Client: An arginine in a loop of this Pseudoalteromonas phosphohistidine phosphatase meets both chains of my antibody Fv.

Target: MALPEKIVLFRHAEKMTGNNPHLTDKGVKRAKKLAVMLAPYKPTSLFSTRYYRTQQTITPLAEHTKLTVLPYNPRELPAFAETLRSLSGTIVVAGHSNTTPELIALLSGHVTHISETEFDKVFVLTPTKTPNTLHWQLDRLSSN

Starting Fv: VH: QVQLQESGAEVMKPGASVKISCKATGYTYTNLNIEWMKQRPGGGLEYIGEIYTVFDKTYYNEKFKGKATFTADTSSNTAYMQLSSLTSEDSAVYYCARYQNFRYYWGQGTTLTVSS VL: DIELTQSPATLSVTPGDSVSLSCRASQSVEDFLHWYQQKSHEPPRLLIKYISDSASGIPSRFSGSGSGTDFTLSINSVETEDFGMYFCGQDFGRVITFGGGTKLEIK

Backbone model:
């Protein structure tokens, strides 16, 4: 059974106001910093919701790694978590302030929080499997 | 840019099975989400389901469970849809599509005609 | 499944007329409502994404509006190349669905 080496999760970068907003200039700069920060992880799969802000946040990494950004439905997170657990390699997931903490909890049991004004949090889950248990270590980074 | 090339038109008898291919070309990438659509003459589009080709993870619209089966060959970047137990209701144009850059990119379509 | 209902089924117009096509969703699709044009023997062509955002290369005479469950595609001063089928589609739900289409034809 395949198991990921790492799962990296973050919310979208700074965004404009309105429905389905694009990133601000600051958000675009943060997206580019994320690409530099995460390229050394040698990602093998990239996922994002279909919103402008999440897609735009992960796009610089996608261009750098020449990977397709695969869509996921943020209203079906339990099913998506099952998919993620079945993959191998290093997976990077762009999400939202509510869905990223929910997905981390579904994958790992860790309780996390992202406020509406925080855009820099990067979460890294690393599994450790023993014969009877699967545990996830959570590391916290910042794109500041 | 990625292009999707579907296999050619098919004429089949009722009760047979057919396998439609969808090959991704254009530039190198390691995984795809391929979605399949059906369009009957003069009708609207129906979503059949999708496959994440690299890890062979599928989803089927309930209407098409038992009718459609998706597979993929990642070495050739090709997705397949098999339609079984064909009837005249399966006569349609079948499209594959992929999502990228806020839009779906469509194959050219495969026309399937089922007639005795 | 989220049902999309398009009206009218057929719209007969003279080039130069301005028209509006309606799409109604059975439940909210947020901004995940897109408009497509389809010519005979071709795959659908994206016109408008996310209610109102024009796709690359689409003439400015096409515009979209609406919210939640009620959406409109407007064509200002129809040109002869605009005749064909128009579909709305949504990818908010787990099952992607499309409207039945509106045929725009010459009067």
């Amino acid at each position: 059974m395949a198991l990921p080496e790492k799962i990296v999760l973050f919310r979208h970068a700074e965004k404009m106001t309105g429905n389905n907003p694009h990133l601000t200039d600051k958000g675009v700069k943060r997206a580019k910093k994320l690409a530099v920060m995460l390229a050394p992880y040698k990602p093998t799969s990239l996922f994002s919701t279909r919103y402008y802000r999440t897609q735009q946040t992960i796009t610089p990494l996608a261009e750098h790694t020449k990977l397709t950004v695969l869509p996921y439905n943020p209203r079906e997170l339990p099913a998506f978590a099952e998919t993620l657990r079945s993959l191998s390699g290093t997976i990077v997931v762009a999400g939202h302030s509510n869905t990223t903490p929910e997905l981390i909890a579904l994958l790992s049991g860790h309780v996390t929080h992202i406020s509406e004004t925080e855009f820099d949090k990067v979460f890294v889950l690393t599994p450790t499997k023993t014969p009877n248990t699967l545990h996830w270590q959570l590391d916290r980074l910042s794109s500041n | 840019q990625v292009q999707l090339q579907e296999s050619g038109a098919e004429v089949m008898k009722p009760g047979a099975s057919v396998k439609i291919s969808c090959k991704a070309t254009g530039y190198t990438y390691t995984n795809l989400n391929i979605e399949w659509m059906k369009q009957r003459p003069g009708g609207g589009l129906e979503y059949i389901g999708e496959i994440y080709t690299v890890f062979d993870k599928t989803y089927y619209n309930e209407k098409f469970k038992g009718k459609a089966t998706f597979t993929a060959d990642t070495s050739s970047n090709t997705a397949y849809m098999q339609l079984s137990s064909l009837t005249s209701e399966d006569s349609a144009v079948y499209y594959c599509a992929r999502y990228q850059n806020f839009r779906y990119y469509w194959g050219q379509g495969t026309t399937l005609t089922v007639s005795s | 499944d989220i049902e999309l209902t398009q009206s009218p089924a057929t719209l007969s117009v003279t080039p130069g007329d301005s028209v509006s096509l309606s799409c109604r969703a059975s439940q909210s699709v947020e901004d995940f409502l897109h408009w497509y044009q389809q010519k005979s023997h071709e795959p659908p062509r994206l016109l408008i994404k996310y209610i109102s955002d024009s796709a690359s290369g689409i003439p400015s005479r096409f515009s979209g509006s609406g919210s939640g469950t009620d959406f409109t595609l407007s064509i200002n001063s129809v040109e002869t190349e605009d005749f064909g089928m128009y579909f709305c589609g949504q990818d908010f739900g787990r099952v992607i669905t499309f409207g039945g289409g509106t045929k725009l034809e010459i009067k």

Consultant: That is Arg50, salt-bridged to VH Glu35 and VL Asp91. All structures and outcomes here are computed, so experiments might disagree. Numbering is sequential along each chain, and residues without VH or VL belong to the target.

Client: What about VL Glu30Leu + VL Asp53Phe + VL Gly93Ser + VL Arg94His? The acids hydrogen-bond to Tyr51 and Tyr52 respectively, the glycine grazes Asn73, and the arginine rests against Glu76.

Consultant: This is predicted to impair binding greatly, leaving no reliable pose. Losing polar partners for the target's tyrosines may contribute.

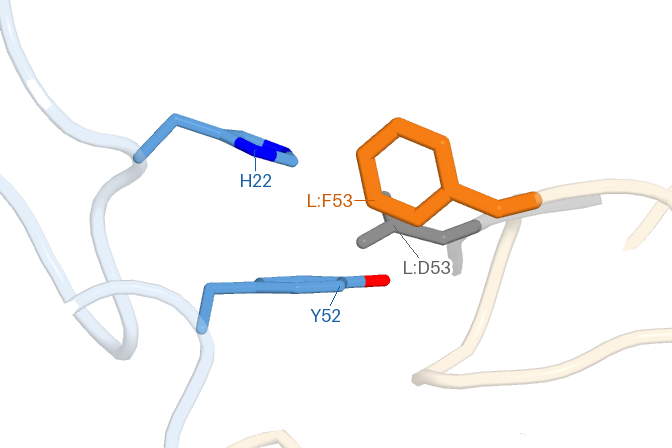
VL Asp53Phe near target His22 and Tyr52, with the old side chain gray, the new orange and target residues blue. The close-ups each come from a single predicted structure, whose polar contacts are dashed; the text follows the consensus of the predictions, so the two can differ.

Client: And VH Thr30Lys + VH Tyr52Glu + VH Phe102Lys + VL Gly93Ser? The tyrosine touches Phe47 and bonds to Pro71's backbone, the phenylalanine meets Tyr52 and Gln55, and the others make glancing contact.

Consultant: Predicted binding is severely impaired, with no dependable complex. Charges probably substitute poorly for those packed rings.

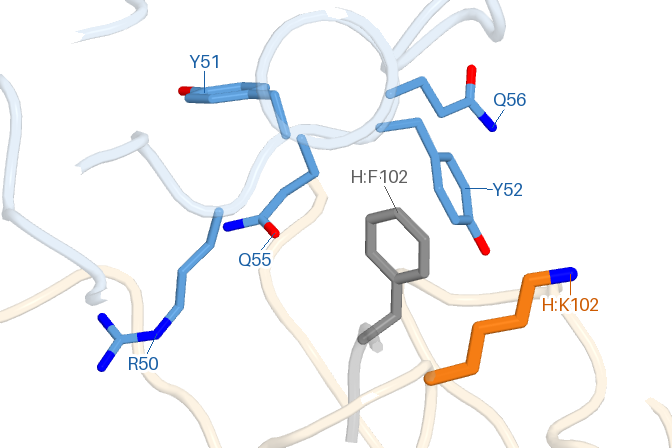
VH Phe102Lys overlaid on the earlier pose, near target Tyr52 and Gln55.

Client: VH Thr30Val + VL Tyr50Ile? The threonine skims Thr44 and Leu67; the tyrosine bonds to Arg50's backbone and lies against Tyr52.

Consultant: The pair is predicted to impair binding sharply. Valine contacts Leu67 and isoleucine still reaches Tyr52, but the backbone bond disappears and VH Tyr99 leaves Pro71. Packing alone seems insufficient.

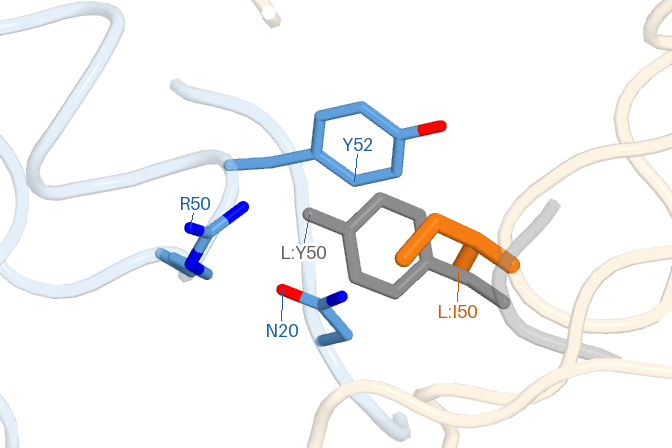
VL Tyr50Ile beside target Asn20, Arg50 and Tyr52.

Client: VH Thr28Ala + VL Tyr50Trp replaces that same tyrosine and a threonine that brushes Kre66's position on the target, Lys66.

Consultant: Modelled binding is heavily impaired. The pose is uncertain, so contacts cannot explain why.

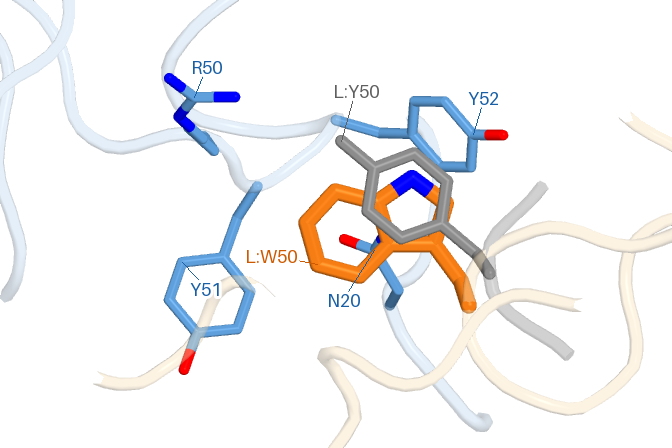
VL Tyr50Trp among target Asn20, Arg50, Tyr51 and Tyr52.

Client: What of VH Thr30Arg + VL Phe32His + VL Tyr50Trp + VL Phe92Tyr? VL Phe32 lies against Arg50 and Tyr51, while VL Phe92's backbone bonds to Asn73 and Arg75.

Consultant: It is predicted to impair binding, so the start remains the current lead. The arginine gains backbone bonds around Lys66 and the tryptophan packs broadly, but the backbone bonds to Arg50 and Pro71 vanish. Those losses may outweigh the gains.

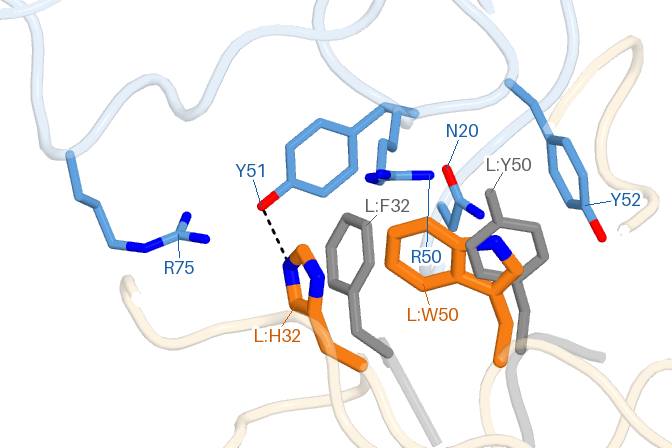
VL Tyr50Trp + VL Phe32His near target Arg50, Tyr51 and Tyr52.

Client: And VH Asp56Gly + VL Ile96Leu? Neither original residue steadily touches the target.

Consultant: This is predicted to improve binding and becomes the current lead. Neither replacement makes steady contact, though VH Tyr52 gains Thr83 and VH Phe55 loses Phe47. Glycine might let the loop resettle, but the contacts give no clear explanation.

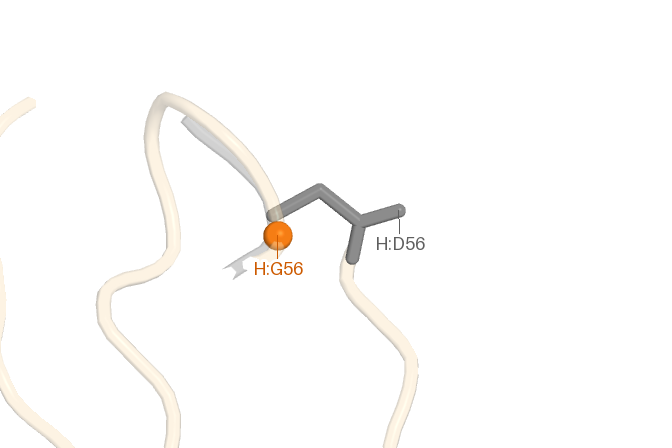
VH Asp56Gly, with no target residue close enough to draw.

Client: VH Phe55Asn + VH Lys57Arg + VH Thr58Ala + VL Gly93Ser? The phenylalanine contacts Leu87, the lysine grazes Thr83, the threonine lacks steady contact, and the glycine brushes Asn73.

Consultant: Predicted binding improves, and all four carry forward. Asparagine keeps Leu87 and hydrogen-bonds to Ser86, while arginine lies along Glu82 and Thr83. A better polar match to this helix is plausible, though no mutation is isolated.

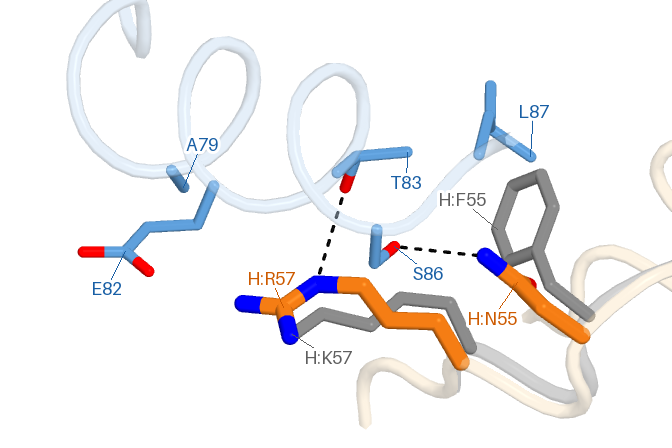
VH Phe55Asn + VH Lys57Arg beside target Glu82, Thr83, Ser86 and Leu87.

Client: How about VH Thr30Ser + VH Tyr99Asn? The threonine now touches Leu67 and bonds to Thr68; the tyrosine rests against Arg50 and Pro71.

Consultant: Together they are predicted to impair binding greatly. Serine has no steady contact, asparagine hardly reaches Arg50, and VH Tyr104 loses its bond to Arg50. The missing ring may have supported that arginine's surroundings.

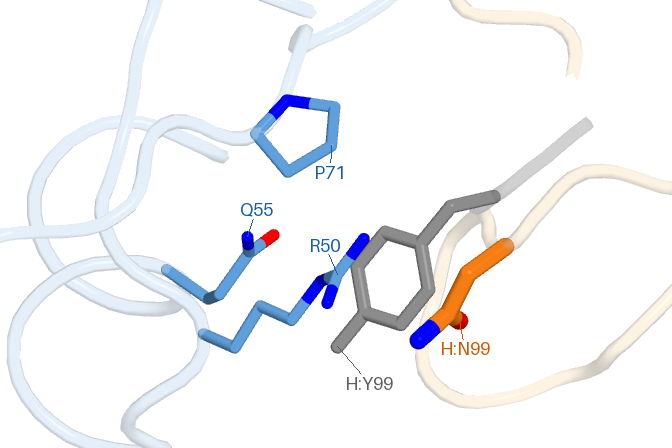
VH Tyr99Asn near target Arg50, Gln55 and Pro71.

Client: VH Tyr52His + VH Tyr99Ile + VL Asp91Ser + VL Phe92Trp? Both tyrosines meet Pro71, the aspartate pairs with Arg50, and the phenylalanine contacts Arg75.

Consultant: Computed binding is badly impaired, without a trustworthy pose. Removing both a salt bridge and aromatic packing from Arg50 is a possible cause.

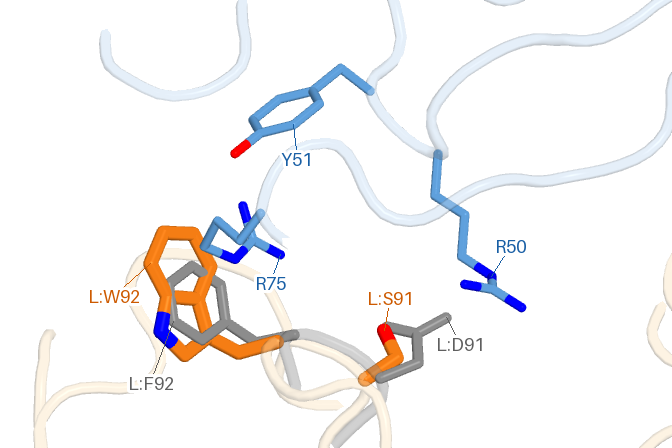
VL Phe92Trp + VL Asp91Ser overlaid on the earlier pose, near target Arg50, Tyr51 and Arg75.

Client: And VH Phe102Leu + VH Tyr104Met + VL Phe32His + VL Ile51Thr? The first touches Tyr52 and Gln55, the second bonds to Arg50, the third meets Arg50 and Tyr51, and the fourth lacks steady contact.

Consultant: This variant is predicted to improve binding and becomes the current lead. Leucine keeps both contacts, methionine only grazes Arg50, and histidine bonds to Arg50's backbone while touching Tyr51. That bond may help, but histidine also appears in an earlier unfavorable variant, so credit stays with the set.

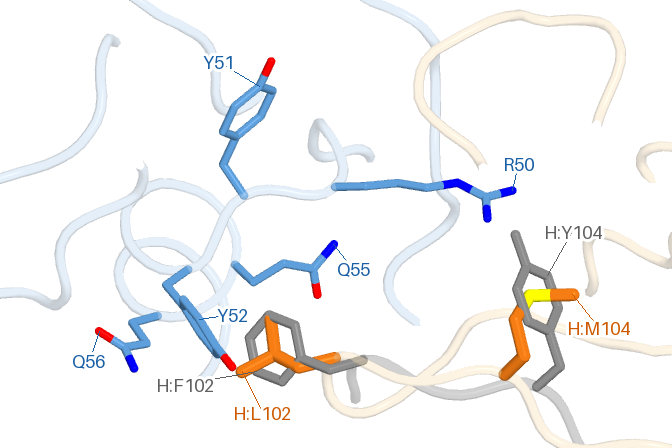
VH Phe102Leu + VH Tyr104Met beside target Arg50, Tyr52 and Gln55.

Client: VH Tyr52Trp + VH Tyr99Glu? The former tyrosine contacts Phe47, Leu70, Thr83 and Pro71's backbone; the latter, Arg50 and Pro71.

Consultant: They are predicted to impair binding severely. Tryptophan keeps the packing but loses the backbone bond, and glutamate salt-bridges Arg50 but abandons Pro71. An extra charge pair apparently cannot compensate.

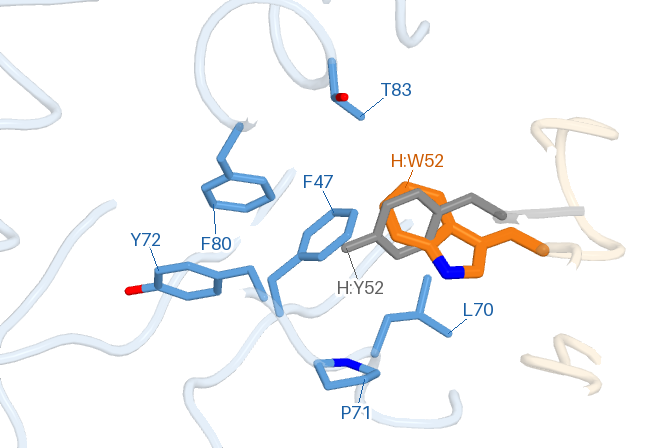
VH Tyr52Trp among target Phe47, Leu70, Pro71 and Thr83.

Client: What about VH Asn33Tyr + VH Arg57Lys + VH Met104Leu + VL His32Phe? The asparagine touches Pro71, the arginine now salt-bridges Glu82, the methionine skims Arg50, and the histidine bonds to Arg50's backbone.

Consultant: Predicted binding is greatly impaired. Tyrosine reaches Leu70, but the Glu82 bridge and histidine's bond go, as do VH Glu35's bridge to Arg50 and VH Tyr52's bond to Pro71. The added bulk may displace neighbors.

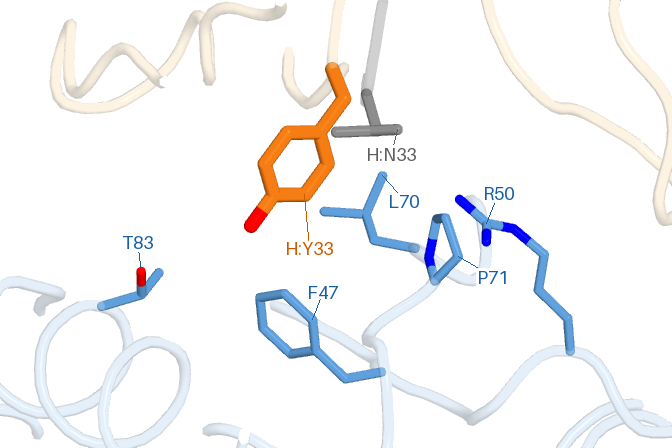
VH Asn33Tyr near target Arg50, Leu70 and Pro71.

Client: VH Thr30Ile + VH Asn55Asp + VL Asp31Ala + VL Tyr50Trp? The threonine now lacks steady contact; the others bond to Ser86, Asn20 and Arg50's backbone respectively.

Consultant: This is predicted to impair binding sharply. Isoleucine gains contacts at Lys66 and Leu67, and tryptophan spreads across Asn20, Arg50 and Tyr51. Those three hydrogen bonds disappear, however, which probably costs more.

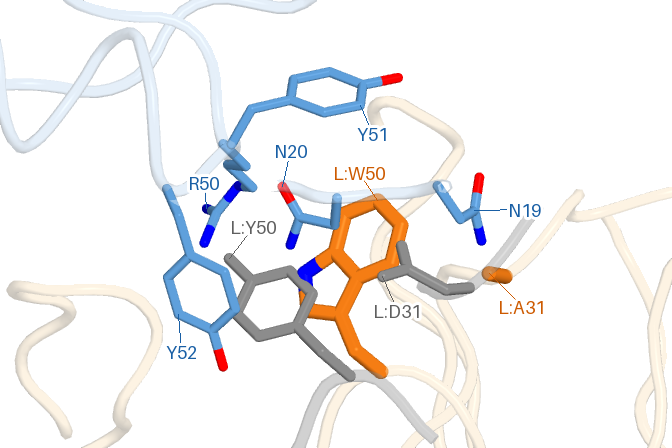
VL Tyr50Trp + VL Asp31Ala near target Asn19, Asn20 and Arg50.

Client: And VH Tyr52Phe + VH Tyr99Leu + VL Tyr50Lys + VL Arg94Lys? The tyrosines engage Pro71 and Arg50 between them, and the arginine touches Glu76.

Consultant: Modelled binding is heavily impaired, and no convincing pose emerges. Losing the tyrosines' bonds to the target backbone may contribute.

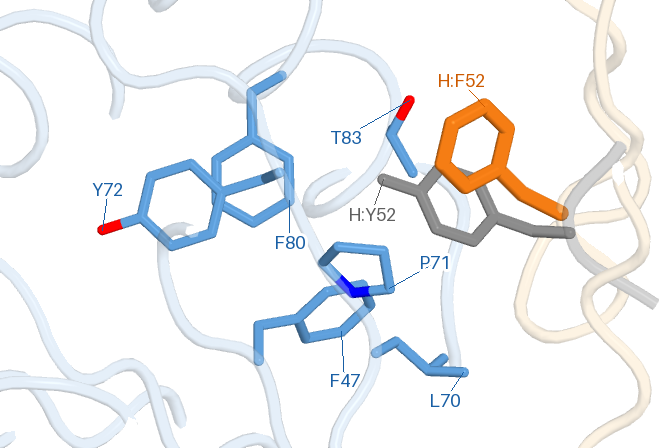
VH Tyr52Phe overlaid on the earlier pose, near target Phe47, Leu70 and Pro71.

Client: Which design comes out best?

Consultant: The current lead, predicted to bind far better than the start. It carries Phe55Asn + Asp56Gly + Lys57Arg + Thr58Ala + Phe102Leu + Tyr104Met in VH, and Phe32His + Ile51Thr + Gly93Ser + Ile96Leu in VL.

Final Fv: VH: QVQLQESGAEVMKPGASVKISCKATGYTYTNLNIEWMKQRPGGGLEYIGEIYTVNGRAYYNEKFKGKATFTADTSSNTAYMQLSSLTSEDSAVYYCARYQNLRMYWGQGTTLTVSS VL: DIELTQSPATLSVTPGDSVSLSCRASQSVEDHLHWYQQKSHEPPRLLIKYTSDSASGIPSRFSGSGSGTDFTLSINSVETEDFGMYFCGQDFSRVLTFGGGTKLEIK

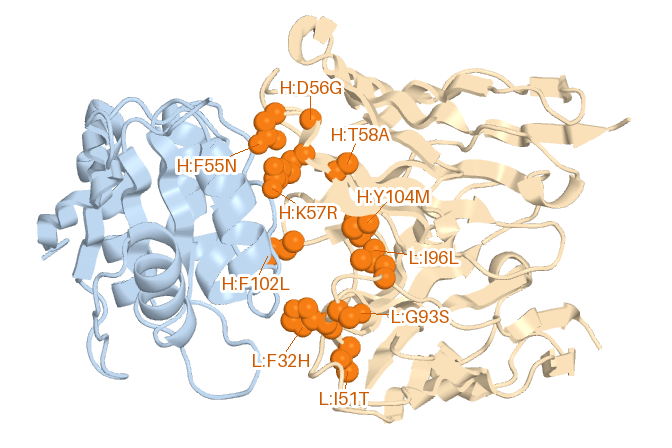
The final complex, with the target pale blue, the binder pale orange and changed side chains as orange spheres.

Client: So what does this target want?

Consultant: The predictions favor surrounding Arg50 with acids at VH 35 and VL 91 and tyrosine at VH 99. They also favor tyrosines at VH 52 and VL 50, which both pack and bond to target backbone. Every variant replacing any of these three tyrosines fares worse, though always alongside other mutations.

Around that core, they prefer polar partners: VH Asn55 and VH Arg57 along the helix, and VL Glu30, VL Asp31, VL His32 and VL Asp53 near Asn20, Tyr51 and Tyr52. Leucine suffices at VH 102. They discourage putting charges in place of packed rings, or trading hydrogen bonds for bulk.